Substitutions in a nanobody against Pcc1

The target is the transcription factor Pcc1 from Plasmodiidae.

Target sequence: MMDGKPCIITHTIEVNCLSERYSAILLKCLESDESLKQNGMYKHVNTSGSTIKIEIQSSSYEDIRYKAKNIYDYLHFFFKTVETFA

Starting nanobody, numbered sequentially along the chain: QVQLVESGGGLVQAGGSLRLSCAASGFTLGRKIVAWFRRAPGKEREFVAAILGDDDDIFYTDSVKGRFTISRDHAKNTVSLQMNSLRPEDTAVYYCATPSLSLDQQYWGQGTRVTVSA

Structure prediction before any mutation:
């Protein structure tokens, strides 16, 4: 603790959304969901082609696990919605 | 206090119509993903319809395409499911949901019952 900085844990979720259209839609959904922003469920999100990258940051592993679970549940919901059987 | 409340269910004859409503209180639906699911007696909950983002993208399960229409009303903070040409196999409890992390279990609500008689 020499410099007094808190330890920051970064967890990165990277997903191939099958198409550039789907990664763009998911980015819009994540960025427009005020509950996710207000609760700090992710720090950064961006896309490259069909891939979306979501960064979660916290100073505790338990908080990382909580946020990651919520992001994974969100992604599961999204993909159930956009898949061909949906 | 944050919740989604389904309404508009009822008893209807085959071929009839119902309009379900999903109202958010305590938060703004905005561009959130909102989806309708249904659970028929003795079955697992299944996807019905969804509206994503800024209303550019709408998805339906195959069995309801052409009969059901999902729409969003930003002014009323609601999402609606217009169900036309109803069939007995549409009988179920209908739930609306949004994938909000602070709202996970409470948004599945009680649902609204739809019964379609032959």

All structures and outcomes here are computed predictions, and none has been tested by experiment.

What does glycine in place of Leu101, in the binder's CDR3, do? The modelled interface improves greatly, and this variant becomes the parent, the design on which further substitutions are made. Leucine lies against the target's Leu36, whereas glycine makes a backbone hydrogen bond to its Ser35. The nanobody also shifts, bringing its Phe47 and Phe59 against target Phe85, so the gain may owe something to the new seating.

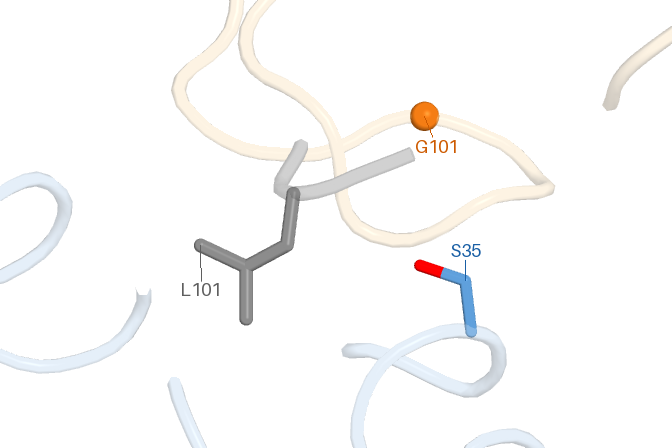
Glycine in place of Leu101 near target Ser35, with the old binder laid onto the new pose, the old residue gray, the new orange and the target's blue. Here and below, any dashes link polar atoms that lie close in one sampled model; the description keeps to bonds found in a majority of the models.

How does glutamate in place of Gln106, also in CDR3, fare? The calculation disfavors it, and the parent stays. Both side chains rest on the target's Phe77, but binder Ser100 loses its hydrogen bond to target Asp33, and binder Asp104 leaves target Met41. A negative charge may be unwelcome beside that aromatic ring and the target's nearby Asp73.

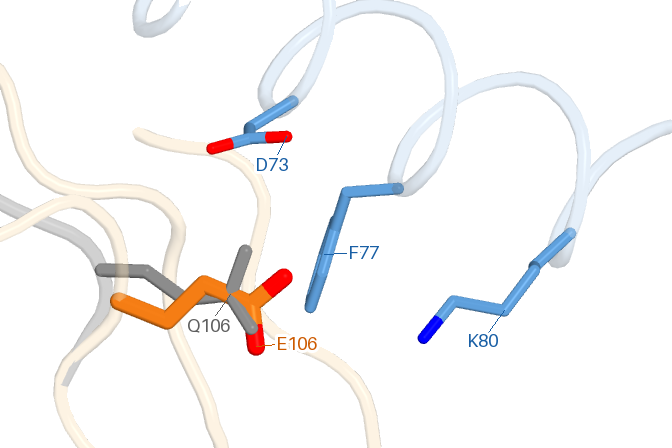
Glutamate in place of Gln106, with target Asp73, Phe77 and Lys80.

What about serine in place of Gly30 in CDR1, together with leucine in place of Gly101? Predicted binding is about the same, and neither is kept. Position 30 has no lasting contact either way, and leucine gives up the hydrogen bond to target Ser35 without finding a steady partner. Elsewhere, binder Phe37 reaches target Lys80 and binder Asp55 forms a salt bridge with target Lys28, which may compensate.

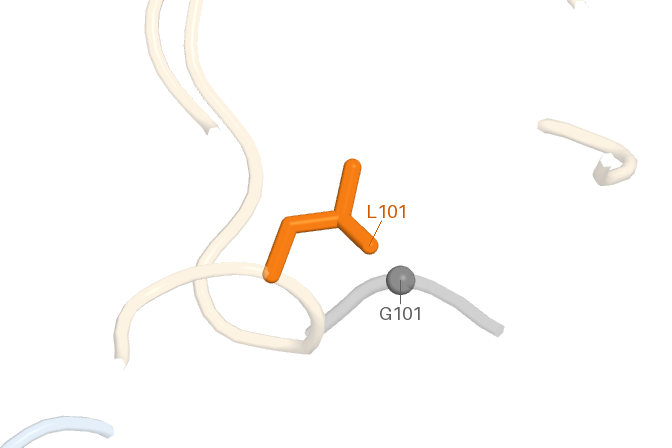
Leucine in place of Gly101, with the old binder laid onto the new pose.

What happens with isoleucine in place of Asp57, in CDR2? This variant is predicted to bind more weakly and is dropped. Isoleucine keeps the contact with target Ile25 but cannot make aspartate's salt bridge to target Lys28. The binder's Ser100 and Asp104 also let go of target Asp33 and Met41, so the salt bridge need not be the cause.

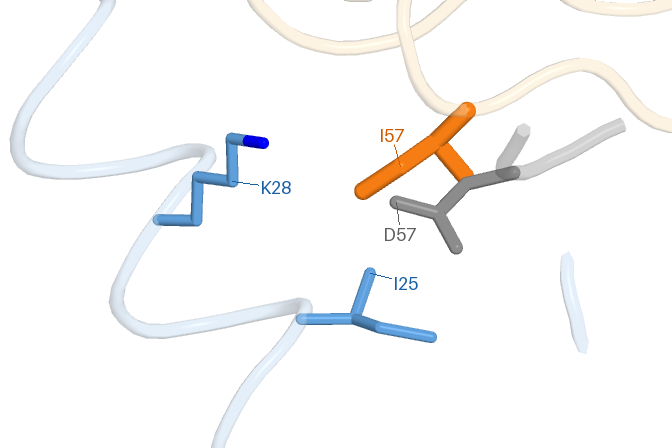
Isoleucine in place of Asp57, with target Ile25 and Lys28.

What comes of proline in place of Asp54 in CDR2, paired with leucine in place of Gly101? The modelled interaction gets stronger, and both pass into the new parent. Aspartate touches the target's Lys28, while proline reaches its Ser32 as well, and neighboring binder Asp55 gains a salt bridge to Lys28. Leucine exchanges the bond to target Ser35 for contact with target Asn70, and the binder's contacts with target Phe85 disappear. Proline may hold CDR2 in a useful shape, though its share cannot be separated from leucine's.

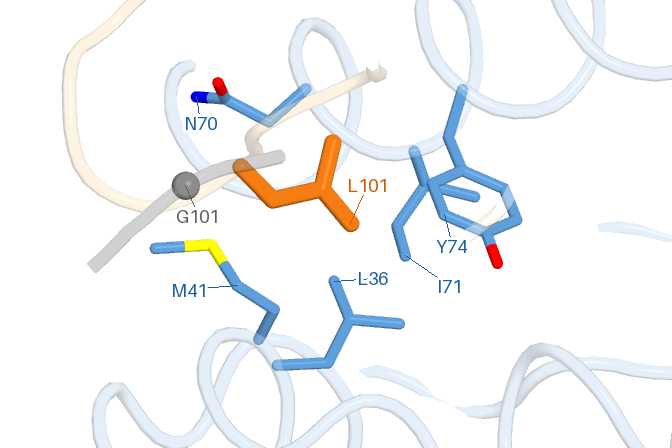
Leucine in place of Gly101, with the old binder laid onto the new pose, near target Leu36, Met41 and Asn70.

How does the model treat arginine in place of Gln105, in CDR3? The variant is predicted to bind more tightly and takes over as parent. Glutamine has no consistent partner, and arginine comes close to the target's Lys69, another positive charge. Binder Phe59 also loses touch with target Thr81. These contacts do not explain the gain.

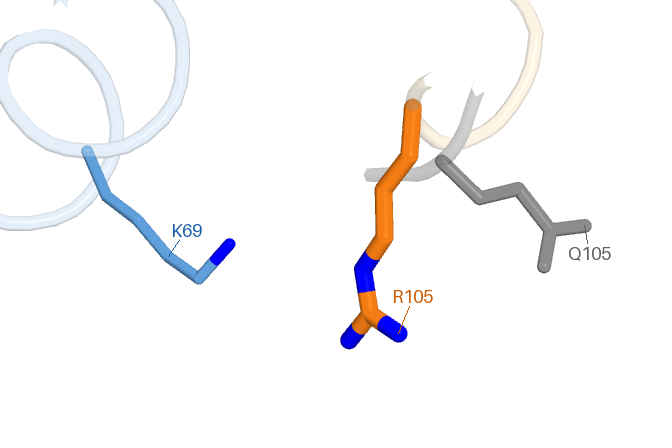
Arginine in place of Gln105, beside target Lys69.

And tryptophan in place of Leu101? The modelled interface deteriorates, so leucine remains. In this parent leucine has no stable contact, whereas tryptophan lies against the target's Leu36, Met41 and Asn70. The contacts offer no clear reason for the decline, but they show that touching more of the target is not enough.

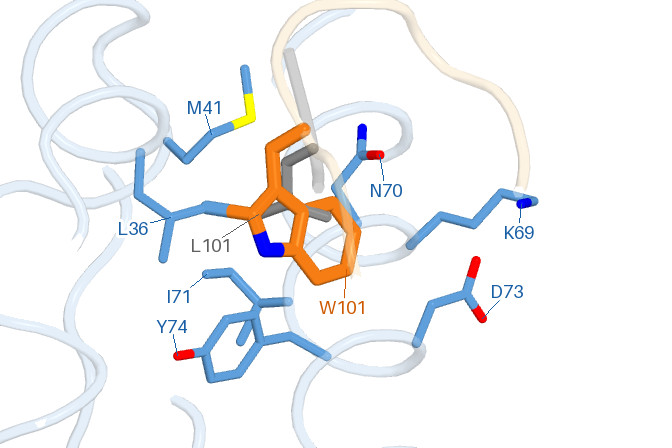
Tryptophan in place of Leu101, among target Leu36, Met41, Asn70 and their neighbors.

What follows from tryptophan in place of Leu52 in CDR2 and lysine in place of Pro99 in CDR3? By the model, this variant is less likely to bind, and it is set aside. Tryptophan keeps leucine's contacts with target Ile25 and Phe78, loses Cys29, and adds Val82 and a hydrogen bond to Thr81. Lysine stays on target Tyr74 and Phe77, adding a hydrogen bond to Asn70 and a salt bridge to Asp73. However, binder Lys32 loses its salt bridge to target Asp33 and its hydrogen bond to Ser35. The new polar links may not repay the old ones.

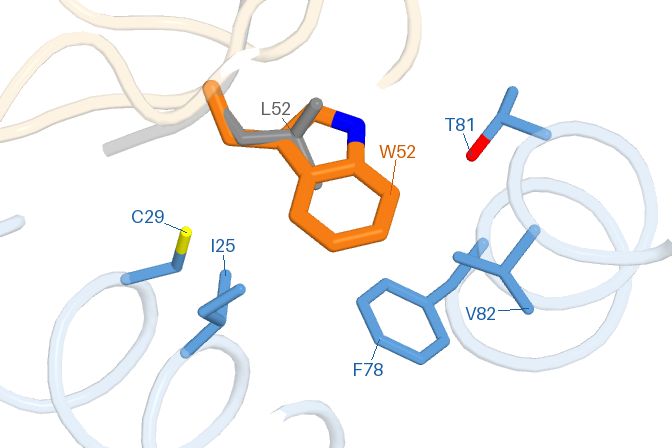
Tryptophan in place of Leu52, with target Ile25, Cys29, Phe78, Thr81 and Val82.

What is the effect of tyrosine in place of Ala97, at the base of CDR3? The modelled interaction gets weaker, and alanine is retained. Either residue meets the target's Phe77. With tyrosine, binder Phe47 and Phe59 gain contacts, but binder Lys32, Ile33 and Ala50 part from target Ser35, Phe78 and Thr81, respectively. The larger ring probably props the surfaces apart.

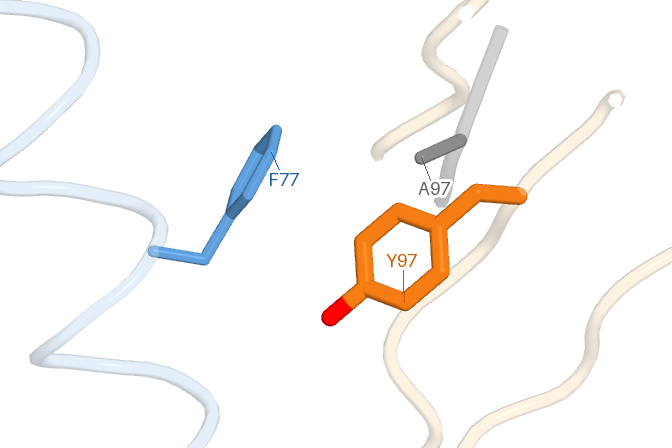
Tyrosine in place of Ala97, beside target Phe77.

How do tyrosine in place of Ile33 in CDR1 and phenylalanine in place of Ser102 in CDR3 fare together? The calculation strongly disfavors the pair, and the parent stands. Isoleucine sits among the target's Cys29, Tyr74, Phe77 and Phe78. Tyrosine loses Cys29 but hydrogen bonds to Thr81 and the backbone of Phe77 and Phe78. Phenylalanine, unlike serine, reaches target Asp73 and Phe77, while binder Ala35 and Gln106 come off Phe77. Either new ring could be crowding this hydrophobic patch.

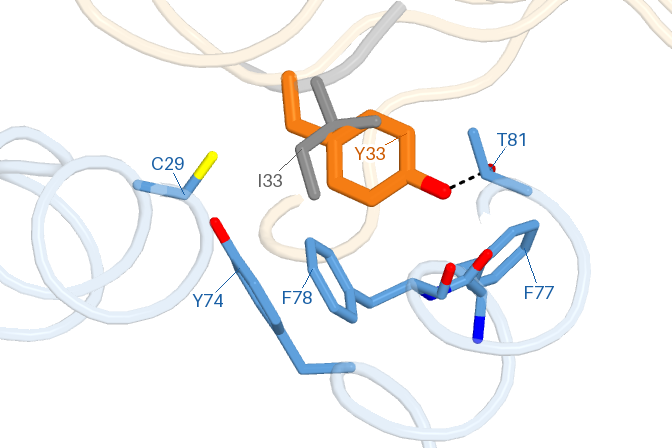
Tyrosine in place of Ile33, with target Cys29, Tyr74, Phe77, Phe78 and Thr81.

What about tyrosine in place of Ala50 in CDR2, with asparagine in place of Ser102? Predicted binding is much weaker, and neither carries forward. Alanine touches the target's Thr81, and tyrosine extends to Val82 and Phe85 too. Meanwhile binder Ile33 and Leu52 both lose target Phe78, and Leu52 loses target Ile25. Position 102 remains without a regular partner, so bulk at 50 is the likelier cause, although it is not tested alone.

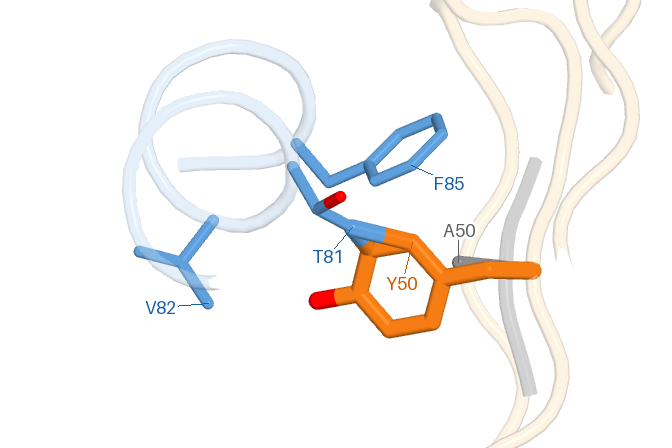
Tyrosine in place of Ala50, with target Thr81, Val82 and Phe85.

What results from tyrosine in place of Asp57 and phenylalanine in place of Leu101? The combination is disfavored by the calculation and discarded. Tyrosine holds on to target Ile25 but forfeits the salt bridge to Lys28, while phenylalanine finds target Leu36 and Met41. Binder Leu52 and Phe59 both withdraw from Ile25, suggesting that the ring at 57 may displace its neighbors.

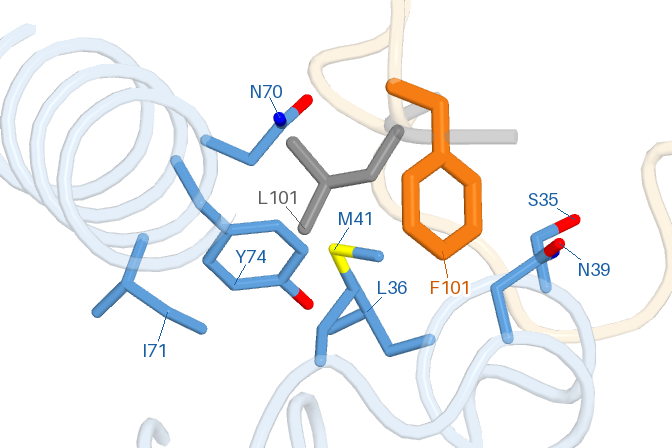
Phenylalanine in place of Leu101, near target Leu36, Met41 and surrounding residues.

What does tyrosine in place of Gly53, in CDR2, do? The modelled interface deteriorates sharply, so glycine stays. Glycine only grazes the target's Cys29 and Ser32. Tyrosine settles on Ser32, but binder Pro54 loses that contact, and binder Leu52 lifts off target Ile25 and Phe78. Having no side chain here probably lets the loop lie close to the target helix.

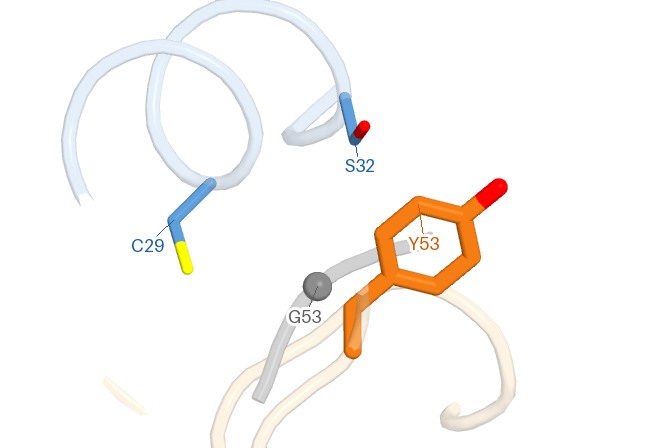
Tyrosine in place of Gly53, with target Cys29 and Ser32.

And asparagine in place of Arg31 in CDR1, alongside tryptophan in place of Gln106? The model makes this variant far less likely to bind, and it is not adopted. Position 31 still just brushes target Ser32, and 106 still meets target Phe77. Yet the nanobody moves: its Asp104 gains a salt bridge to target Lys67, while its Lys32, Ile33 and Ala50 lose target Ser35, Phe78 and Thr81. Tryptophan's bulk may drive the shift, but the two substitutions are not separated.

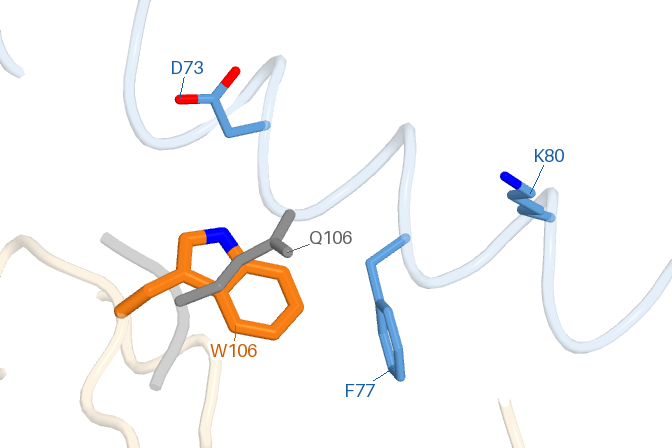
Tryptophan in place of Gln106, with target Asp73, Phe77 and Lys80.

How does valine in place of Phe59, in CDR2, compare with the parent? It is predicted to bind more weakly, and phenylalanine is kept. The ring spans the target's Arg21, Tyr22, Ile25 and Val82, whereas valine touches only Phe85. Binder Leu52 also loses target Cys29 and Phe78. Valine is hydrophobic too, but appears too short to bridge the two helices.

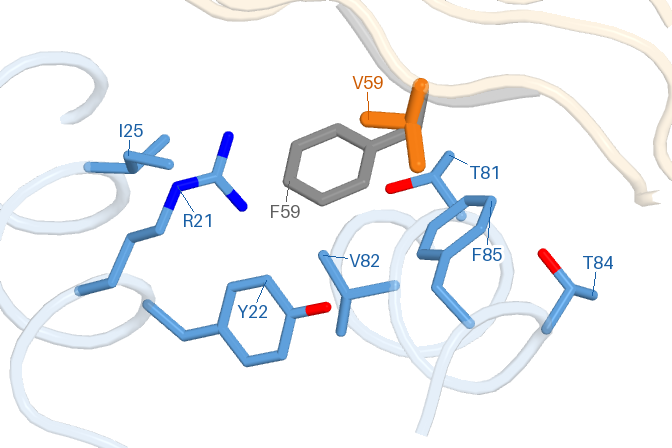
Valine in place of Phe59, near target Arg21, Tyr22, Ile25, Val82 and Phe85.

What happens with valine in place of Asp57? The modelled interaction is essentially unchanged, and the parent keeps aspartate. Valine preserves the contact with target Ile25 and loses the salt bridge to Lys28. That bridge thus seems dispensable here, perhaps because binder Asp55 also pairs with Lys28, a link absent from the parent in which isoleucine is tried.

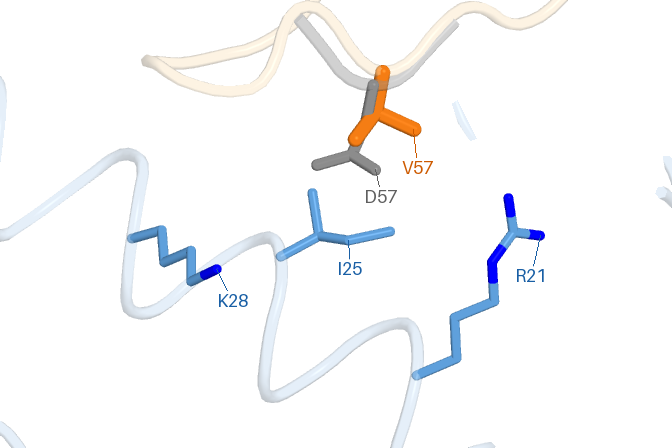
Valine in place of Asp57, with target Arg21, Ile25 and Lys28.

What comes of phenylalanine in place of Ala35, in CDR1? The modelled interaction gets much weaker, and alanine remains. Both touch the target's Phe77, and binder Trp108 now joins in. However, binder Ile33 loses target Phe77 and Phe78, and binder Ala50 loses target Thr81. Alanine probably leaves a hollow for the target's ring that phenylalanine fills.

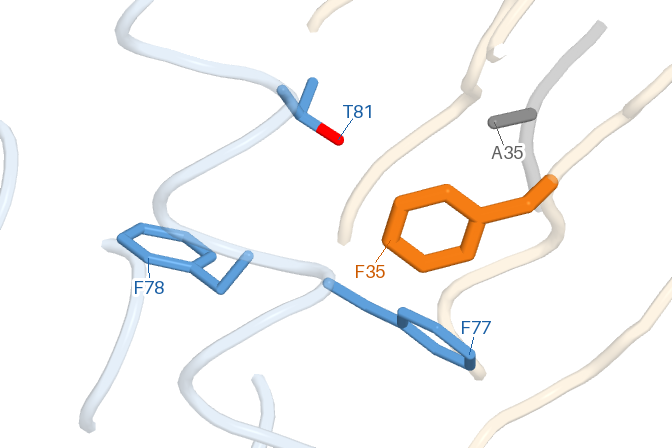
Phenylalanine in place of Ala35, with target Phe77, Phe78 and Thr81.

What is the effect of leucine in place of Ser102? The calculation has no clear preference, so serine stays. Leucine reaches target Asn70, where serine has no steady contact. Binder Gln106 leaves target Phe77, though, and binder Asp104 approaches the similarly charged target Asp73, so gains and losses may cancel.

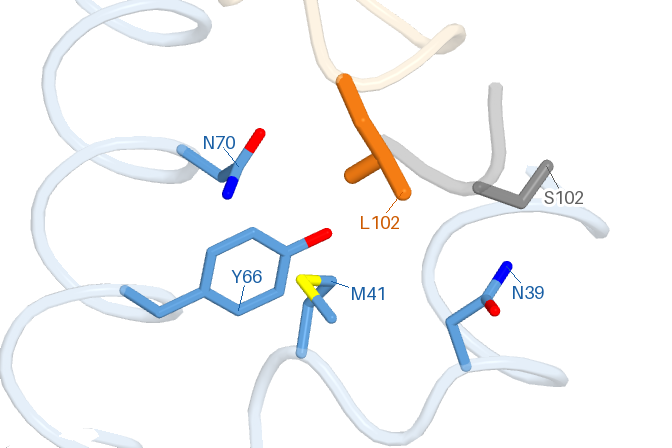
Leucine in place of Ser102, with the old binder laid onto the new pose, near target Asn39, Met41, Tyr66 and Asn70.

The best design overall carries proline in place of Asp54 and arginine in place of Gln105, with position 101 back at its starting leucine. The calculation favors it greatly over the start and is confident in its interface.

Final sequence: QVQLVESGGGLVQAGGSLRLSCAASGFTLGRKIVAWFRRAPGKEREFVAAILGPDDDIFYTDSVKGRFTISRDHAKNTVSLQMNSLRPEDTAVYYCATPSLSLDRQYWGQGTRVTVSA

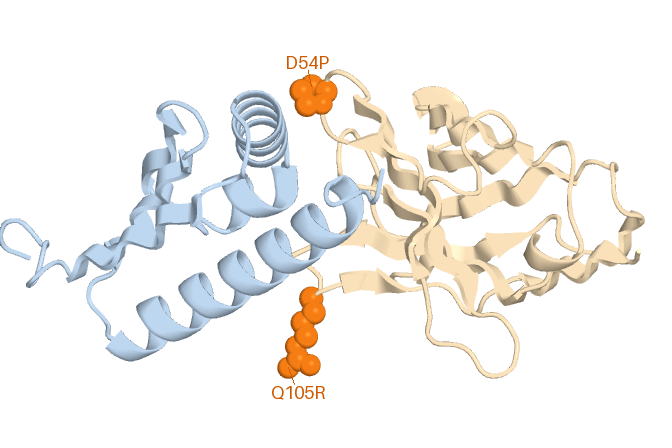
The final complex, with the target pale blue, the binder pale orange, and the binder's Pro54 and Arg105 side chains as orange spheres.

What, then, does Pcc1 want from a binder? The predictions favor a close hydrophobic fit over its helices, around Ile25, Cys29, Tyr74, Phe77, Phe78 and Thr81. On the binder, that means medium aliphatic side chains at 33 and 52, proline at 99, an aromatic ring at 59, and support from framework Phe37 and Phe47. Small residues at 35, 50, 53 and 97 appear to let the surfaces meet.

Around this core, the favored design pairs binder Lys32 with target Asp33 and Ser35, sets Pro54 and acidic CDR2 residues by target Lys28, and keeps a neutral glutamine at 106. The model also prefers arginine at 105, for no evident reason. Glycine or leucine can serve at 101, depending on the rest of the design, while variants with aromatic residues there are disfavored. Above all, the predictions argue against large rings at the small positions, where they cost existing contacts with the target's Phe78.